Researcher: The target is a STAS/SEC14 domain-containing protein from Hymenobacter.

Target sequence: MSDKTTLTEPYGTIQLAPEVPSIVLTWTGFANSEQLRNLMDETLRQYIGETKRHKGPVGWIADLQGLGAVKQVDQEWLLTHWNPRAYVAGVRYIAFVEAESVFGKISGKQYVTNVAQSEEFTFHIRYVPTLAAAKAWLAEVLPITPTV

Starting minibinder: DDELLRDLRRAYRALKRAVRAAYRSGSYRSFTVTVRVDGREYTVESPPPRPGMTDDELDDAAVRLLDQLERLVAQ

Modeller: All structures and binding changes here are computed predictions, with no measurement to confirm them.

Researcher: What does p.Ala14Ile do? The binder's Ala14, in helix 1, has no steady contact with the target.

Modeller: It brings a large predicted loss, with no reliable bound pose. Contacts don't explain this; the bulkier, branched isoleucine may disturb the binder's own fold.

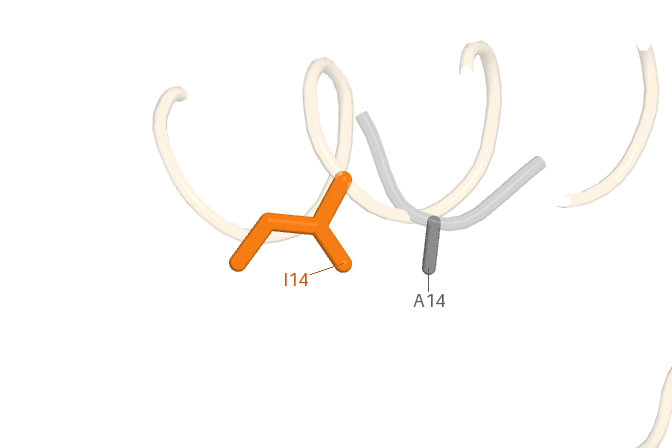
The p.Ala14Ile edit overlaid on the parent's pose, with no target residue in range; close-ups show old side chains in gray, new ones in orange and target residues in blue. The close-ups each come from a single predicted structure, whose polar contacts are dashed; the discussion ignores those that don't recur across predictions.

Researcher: And p.Val63Tyr? Val63, in the binder's helix 2, rests against the target's Phe30, Ala69 and Lys71.

Modeller: The modelled interaction gets weaker. Tyrosine touches the same residues, and the binder's Leu5 picks up the target's Phe103. The spot probably suits a compact side chain better than a large ring.

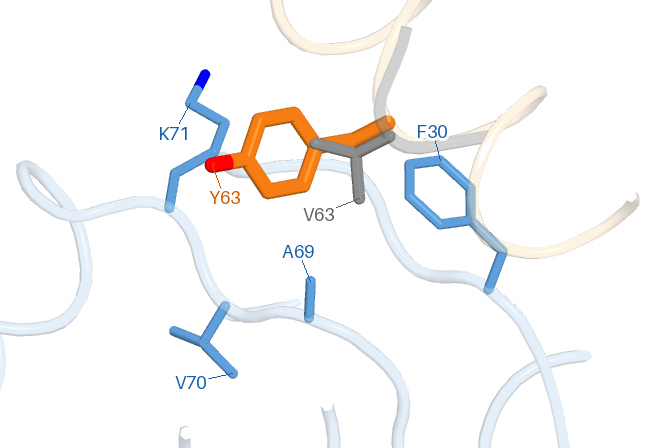
The p.Val63Tyr edit with target Phe30, Ala69, Val70 and Lys71.

Researcher: In p.Asp60Phe, the helix 2 aspartate being replaced touches the target's Asn32, hydrogen-bonds to its Ser33 backbone and forms a salt bridge with its Lys71.

Modeller: The predicted loss is large, and the binder finds no dependable placement. Phenylalanine can make neither polar bond and is probably too big here.

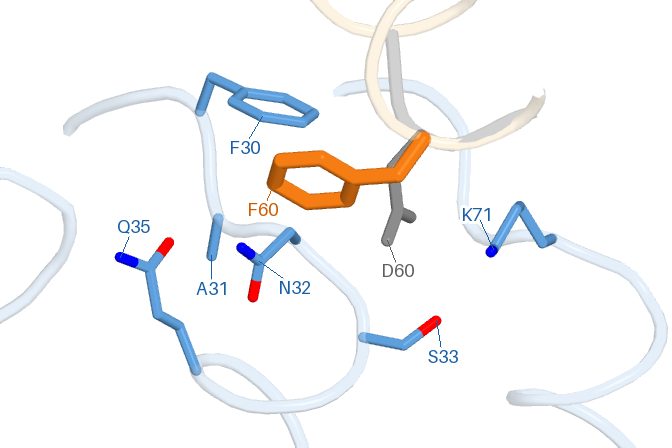
The p.Asp60Phe edit overlaid on the parent's pose, near target Phe30, Asn32, Ser33 and Lys71.

Researcher: What about p.Asp59Glu? That neighboring aspartate only grazes the target's Lys71.

Modeller: Predicted binding is essentially unchanged. The longer glutamate lies against Lys71, but that seems to add little, so the parent stays.

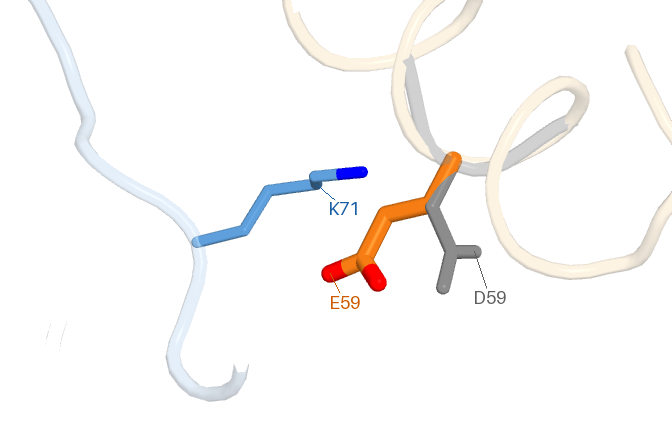
The p.Asp59Glu edit with target Lys71.

Researcher: And reversing the charge there, with p.Asp59Lys?

Modeller: The modelled interaction gets much weaker, with no trustworthy pose. A positive charge beside the target's Lys71 probably repels it.

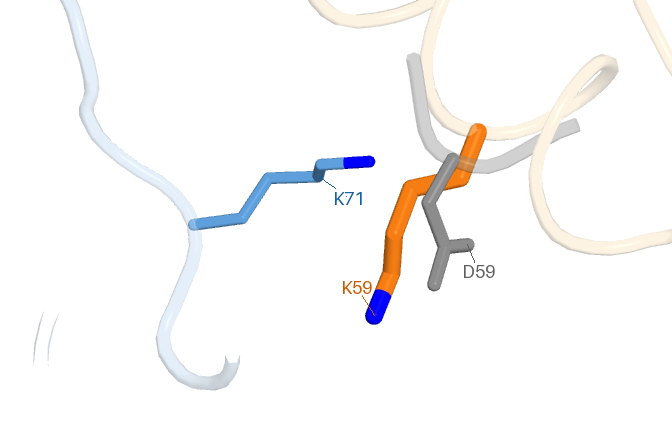
The p.Asp59Lys edit with target Lys71.

Researcher: How does p.Arg71Ala fare? The binder's Arg71, late in helix 2, hydrogen-bonds to the backbone of target Gly66.

Modeller: It gives a large predicted loss and no well-defined complex. Alanine has neither the reach nor the donor groups for that bond, which may help hold this end of the helix.

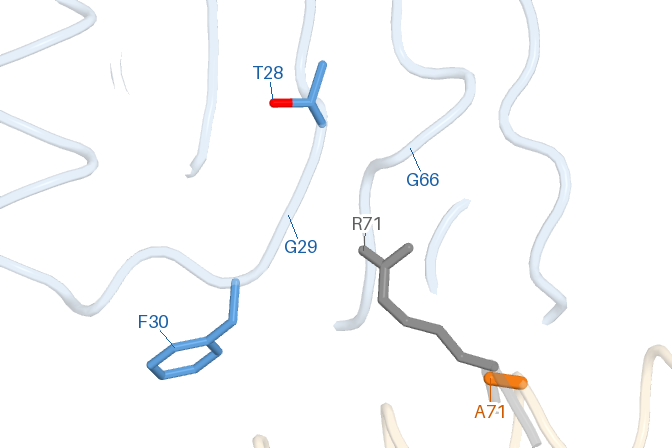
The p.Arg71Ala edit with target Thr28, Gly29, Phe30 and Gly66.

Researcher: Take p.Asp56Asn. Asp56, early in helix 2, makes a salt bridge and a backbone hydrogen bond with the target's Lys71.

Modeller: The modelled interaction gets stronger, and this mutant becomes the parent. Asparagine gives up the salt bridge but keeps the backbone bond, and adds hydrogen bonds to the target's Ser33 and Lys71. Its amide can both donate and accept, which likely suits these partners better than a carboxylate does.

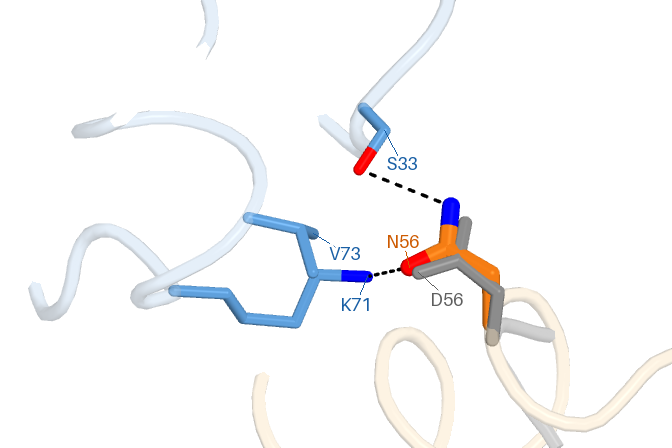
The p.Asp56Asn edit with target Ser33, Lys71 and Val73.

Researcher: With Asn56 in place, what does p.Val63Tyr do? Valine still sits against target Phe30, Ala69 and Lys71.

Modeller: Again there is a predicted loss. Tyrosine keeps those partners, and the binder's Asp60 no longer lies close to the like-charged target Asp74. Any relief from that seems outweighed by a poorer fit for the ring.

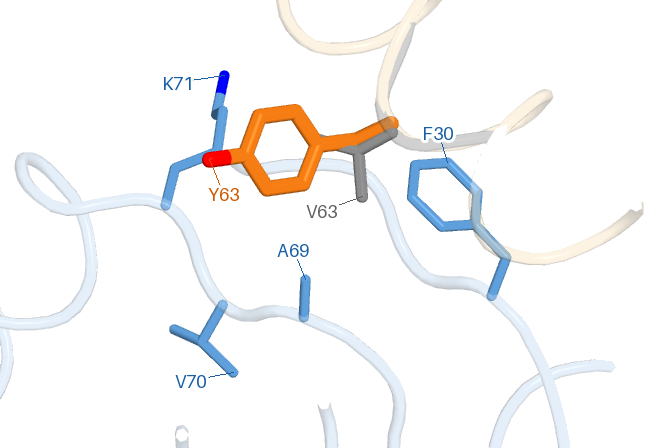
The p.Val63Tyr edit in the Asn56 parent, with target Phe30, Ala69, Val70 and Lys71.

Researcher: What about p.Leu58Phe? Leu58 is in helix 2 and makes no lasting target contact.

Modeller: Predicted binding gets much weaker. Phenylalanine makes no lasting contact either, so the interface offers no explanation. It may upset the binder's internal packing.

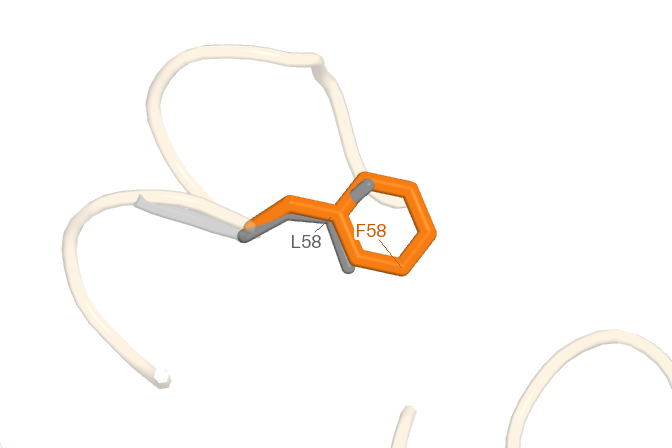
The p.Leu58Phe edit, with no target residue near enough to draw.

Researcher: And p.Asp67Tyr? The binder's Asp67, in helix 2, leans on the target's Phe30.

Modeller: That is a predicted gain, and the edit joins Asn56 in the parent. Tyrosine spreads across target Gly29, Phe30, Leu67 and Gly68 and hydrogen-bonds to the Gly68 backbone, although the binder's Leu5 lets go of target Ile106. Glycines leave backbone exposed, which probably favors a flat ring with a polar tip.

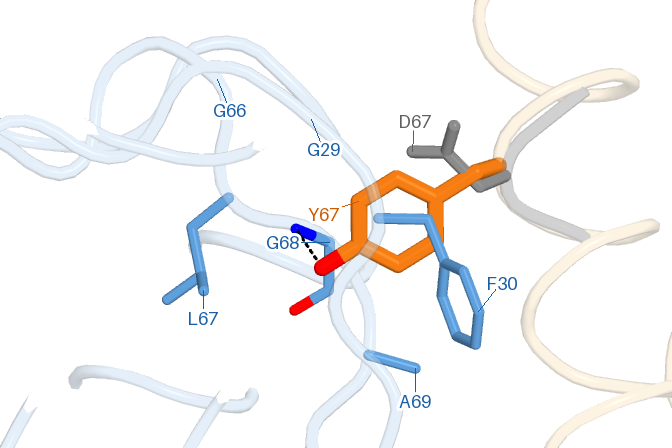
The p.Asp67Tyr edit with target Gly29, Phe30, Leu67 and Gly68.

Researcher: How about p.Asp60Glu? Asp60 still engages the target's Asn32, Ser33 and Lys71, with its Asp74 nearby.

Modeller: The modelled interaction gets far weaker. Glutamate keeps the salt bridge and Ser33 backbone bond and adds a further bond to Ser33, while the binder's Asp59 settles against Lys71. However, binder Asn56 loses its backbone bond to Lys71. The extra length may strain this polar cluster, though the contacts hardly account for so large a drop.

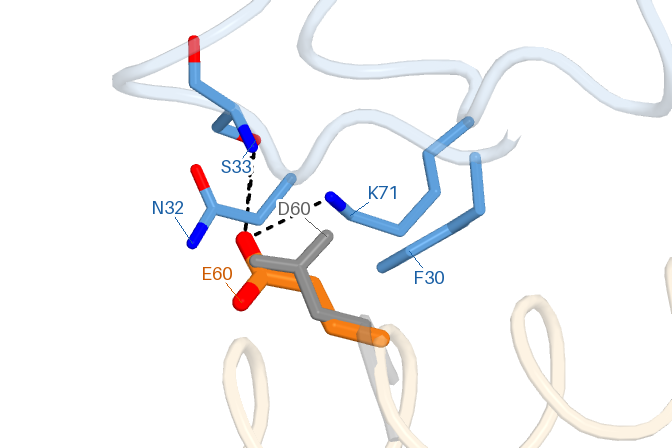
The p.Asp60Glu edit with target Phe30, Asn32, Ser33 and Lys71.

Researcher: What happens with p.Tyr67Arg? That tyrosine covers target Gly29, Phe30, Leu67 and Gly68, bonding to the Gly68 backbone.

Modeller: A large predicted loss follows, and the binder shifts. Arginine makes only a hydrogen bond to the target's Gly66 backbone. Binder Glu70 loses its bond to target Ser101, and binder Arg71 its bond to the target's Thr28 backbone. The ring's broad packing probably helps seat the helix.

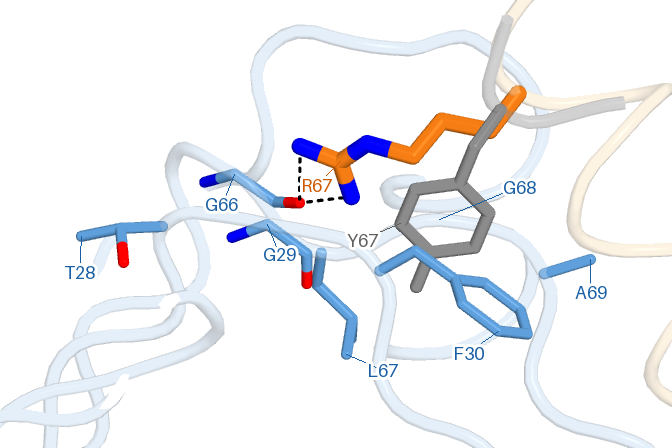
The p.Tyr67Arg edit with target Gly29, Phe30, Gly66, Leu67 and Gly68.

Researcher: And p.Arg64Asn? Arg64, in helix 2, lies against the target's Phe30.

Modeller: The prediction stays about level, and the parent is kept. Asparagine also touches Phe30, and binder Leu5 reaches target Phe103. Binder Tyr67 leaves target Leu67 and moves its backbone bond from Gly68 to Gly66, while binder Arg71 releases target Thr28. Arginine's charge appears dispensable at position 64.

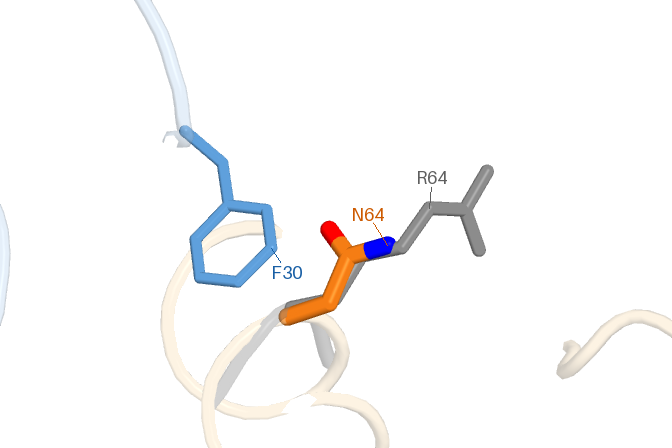
The p.Arg64Asn edit with target Phe30.

Researcher: What does p.Asp59Ala do to the aspartate that brushes target Lys71?

Modeller: Modelled binding holds about steady, so the parent remains. Alanine touches Lys71, and binder Asn56 loses its backbone bond to that lysine. With glutamate and alanine both tolerated, avoiding a positive charge here seems to matter more than supplying a negative one.

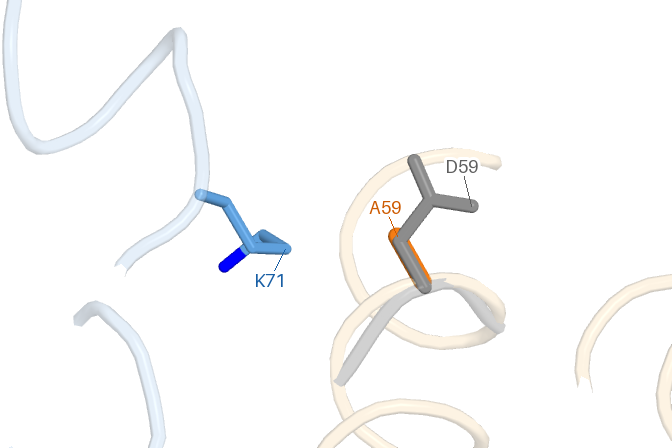
The p.Asp59Ala edit with target Lys71.

Researcher: Consider p.Leu5Phe. Leu5, in helix 1, only skims the target's Val102 and Ile106.

Modeller: There is no real predicted change, and the edit is not kept. Phenylalanine makes fuller contact with both, but extra packing at this apparent edge of the interface seems to count for little.

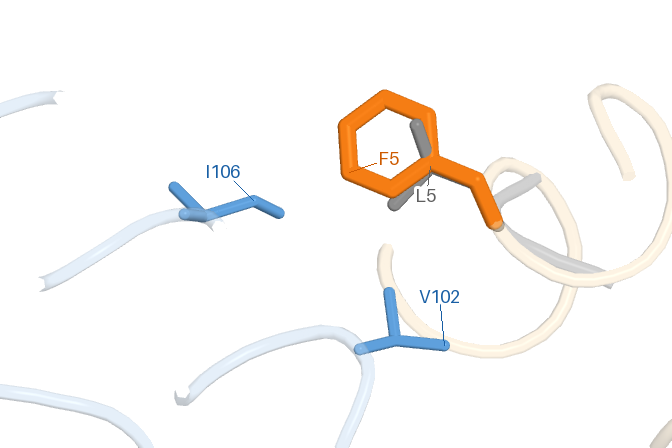
The p.Leu5Phe edit with target Val102 and Ile106.

Researcher: And p.Asp60Pro, replacing the aspartate that meets target Asn32, Ser33 and Lys71?

Modeller: The predicted loss is large, with no convincing pose. Proline removes the polar bonds and may distort helix 2. Together with phenylalanine and glutamate, it suggests that this site needs aspartate's short reach as well as its charge.

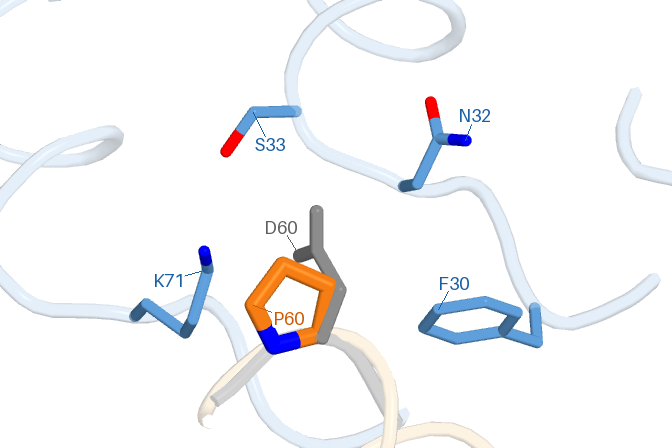
The p.Asp60Pro edit overlaid on the parent's pose, with target Phe30, Asn32, Ser33 and Lys71.

Researcher: What about p.Glu70Lys? Glu70, in helix 2, touches target Ser101 and Phe103, and hydrogen-bonds to Ser101 and the backbones of Val102 and Phe103.

Modeller: The modelled interaction gets much weaker, and no pose is reliable. Glutamate probably caps the start of a target helix, where exposed backbone NH groups favor a negative acceptor. Lysine offers a positive donor instead.

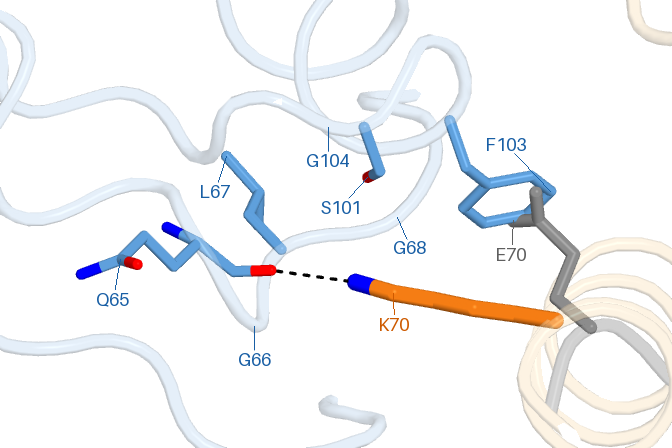
The p.Glu70Lys edit with target Gly68, Ser101, Phe103 and Gly104.

Researcher: And p.Glu70Ser, at that same glutamate?

Modeller: It is a predicted loss, though milder than with lysine. Serine only brushes target Phe103. Binder Leu5 gains target Phe103 and Ile106, and binder Asp60 adds a bond to target Ser33. But binder Leu8 loses target Val102, and binder Tyr67 loses target Leu67 and its Gly68 bond. Serine likely avoids the charge mismatch yet is too short to cap the helix.

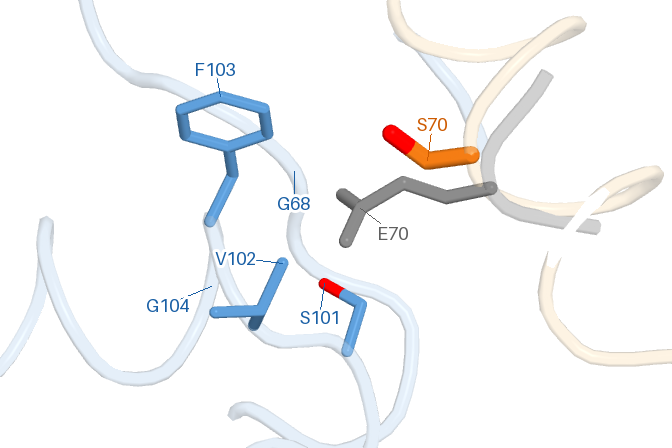
The p.Glu70Ser edit with target Gly68, Ser101, Val102 and Phe103.

Researcher: Which design comes out best overall?

Modeller: The one carrying p.Asp56Asn+p.Asp67Tyr, with a confidently modelled interface and a large predicted gain over the start.

Final sequence: DDELLRDLRRAYRALKRAVRAAYRSGSYRSFTVTVRVDGREYTVESPPPRPGMTDNELDDAAVRLLYQLERLVAQ

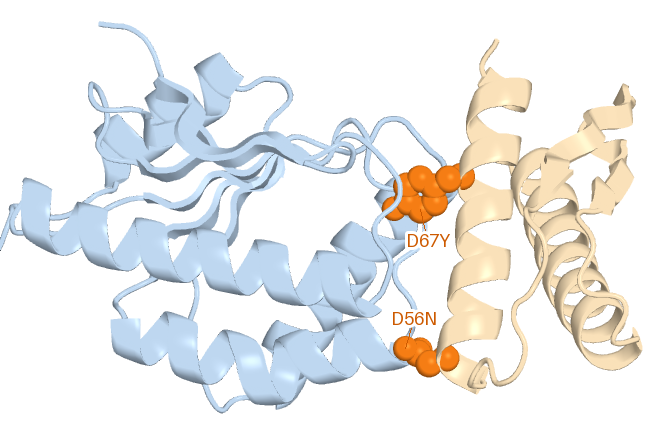
The whole final complex, with the target pale blue, the binder pale orange and the Asn56 and Tyr67 side chains as orange spheres.

Researcher: So what does this target want from a binder?

Modeller: The predictions favor an interface carried mostly by helix 2. At one end, they favor an amide at binder position 56 and a short acid at 60, both engaging target Ser33 and Lys71. In the middle, they favor compact valine at 63 and tyrosine at 67, against target Phe30 and the neighboring glycine-bearing loops. Farther along, they favor glutamate at 70 for the backbone of target Val102 and Phe103, and arginine at 71 to reach loop backbone, at Thr28 in the final model. Binder Leu8 and Leu66 add hydrophobic contact with target Phe103, though neither was varied.

Binder positions 5, 59 and 64 allow some change. The predictions disfavor positive charge at 59, 67 or 70, a large ring at 63, shortening 70 or 71, and every replacement tried at 60. They also disfavor added bulk at 14 and 58, even though neither makes steady contact with the target.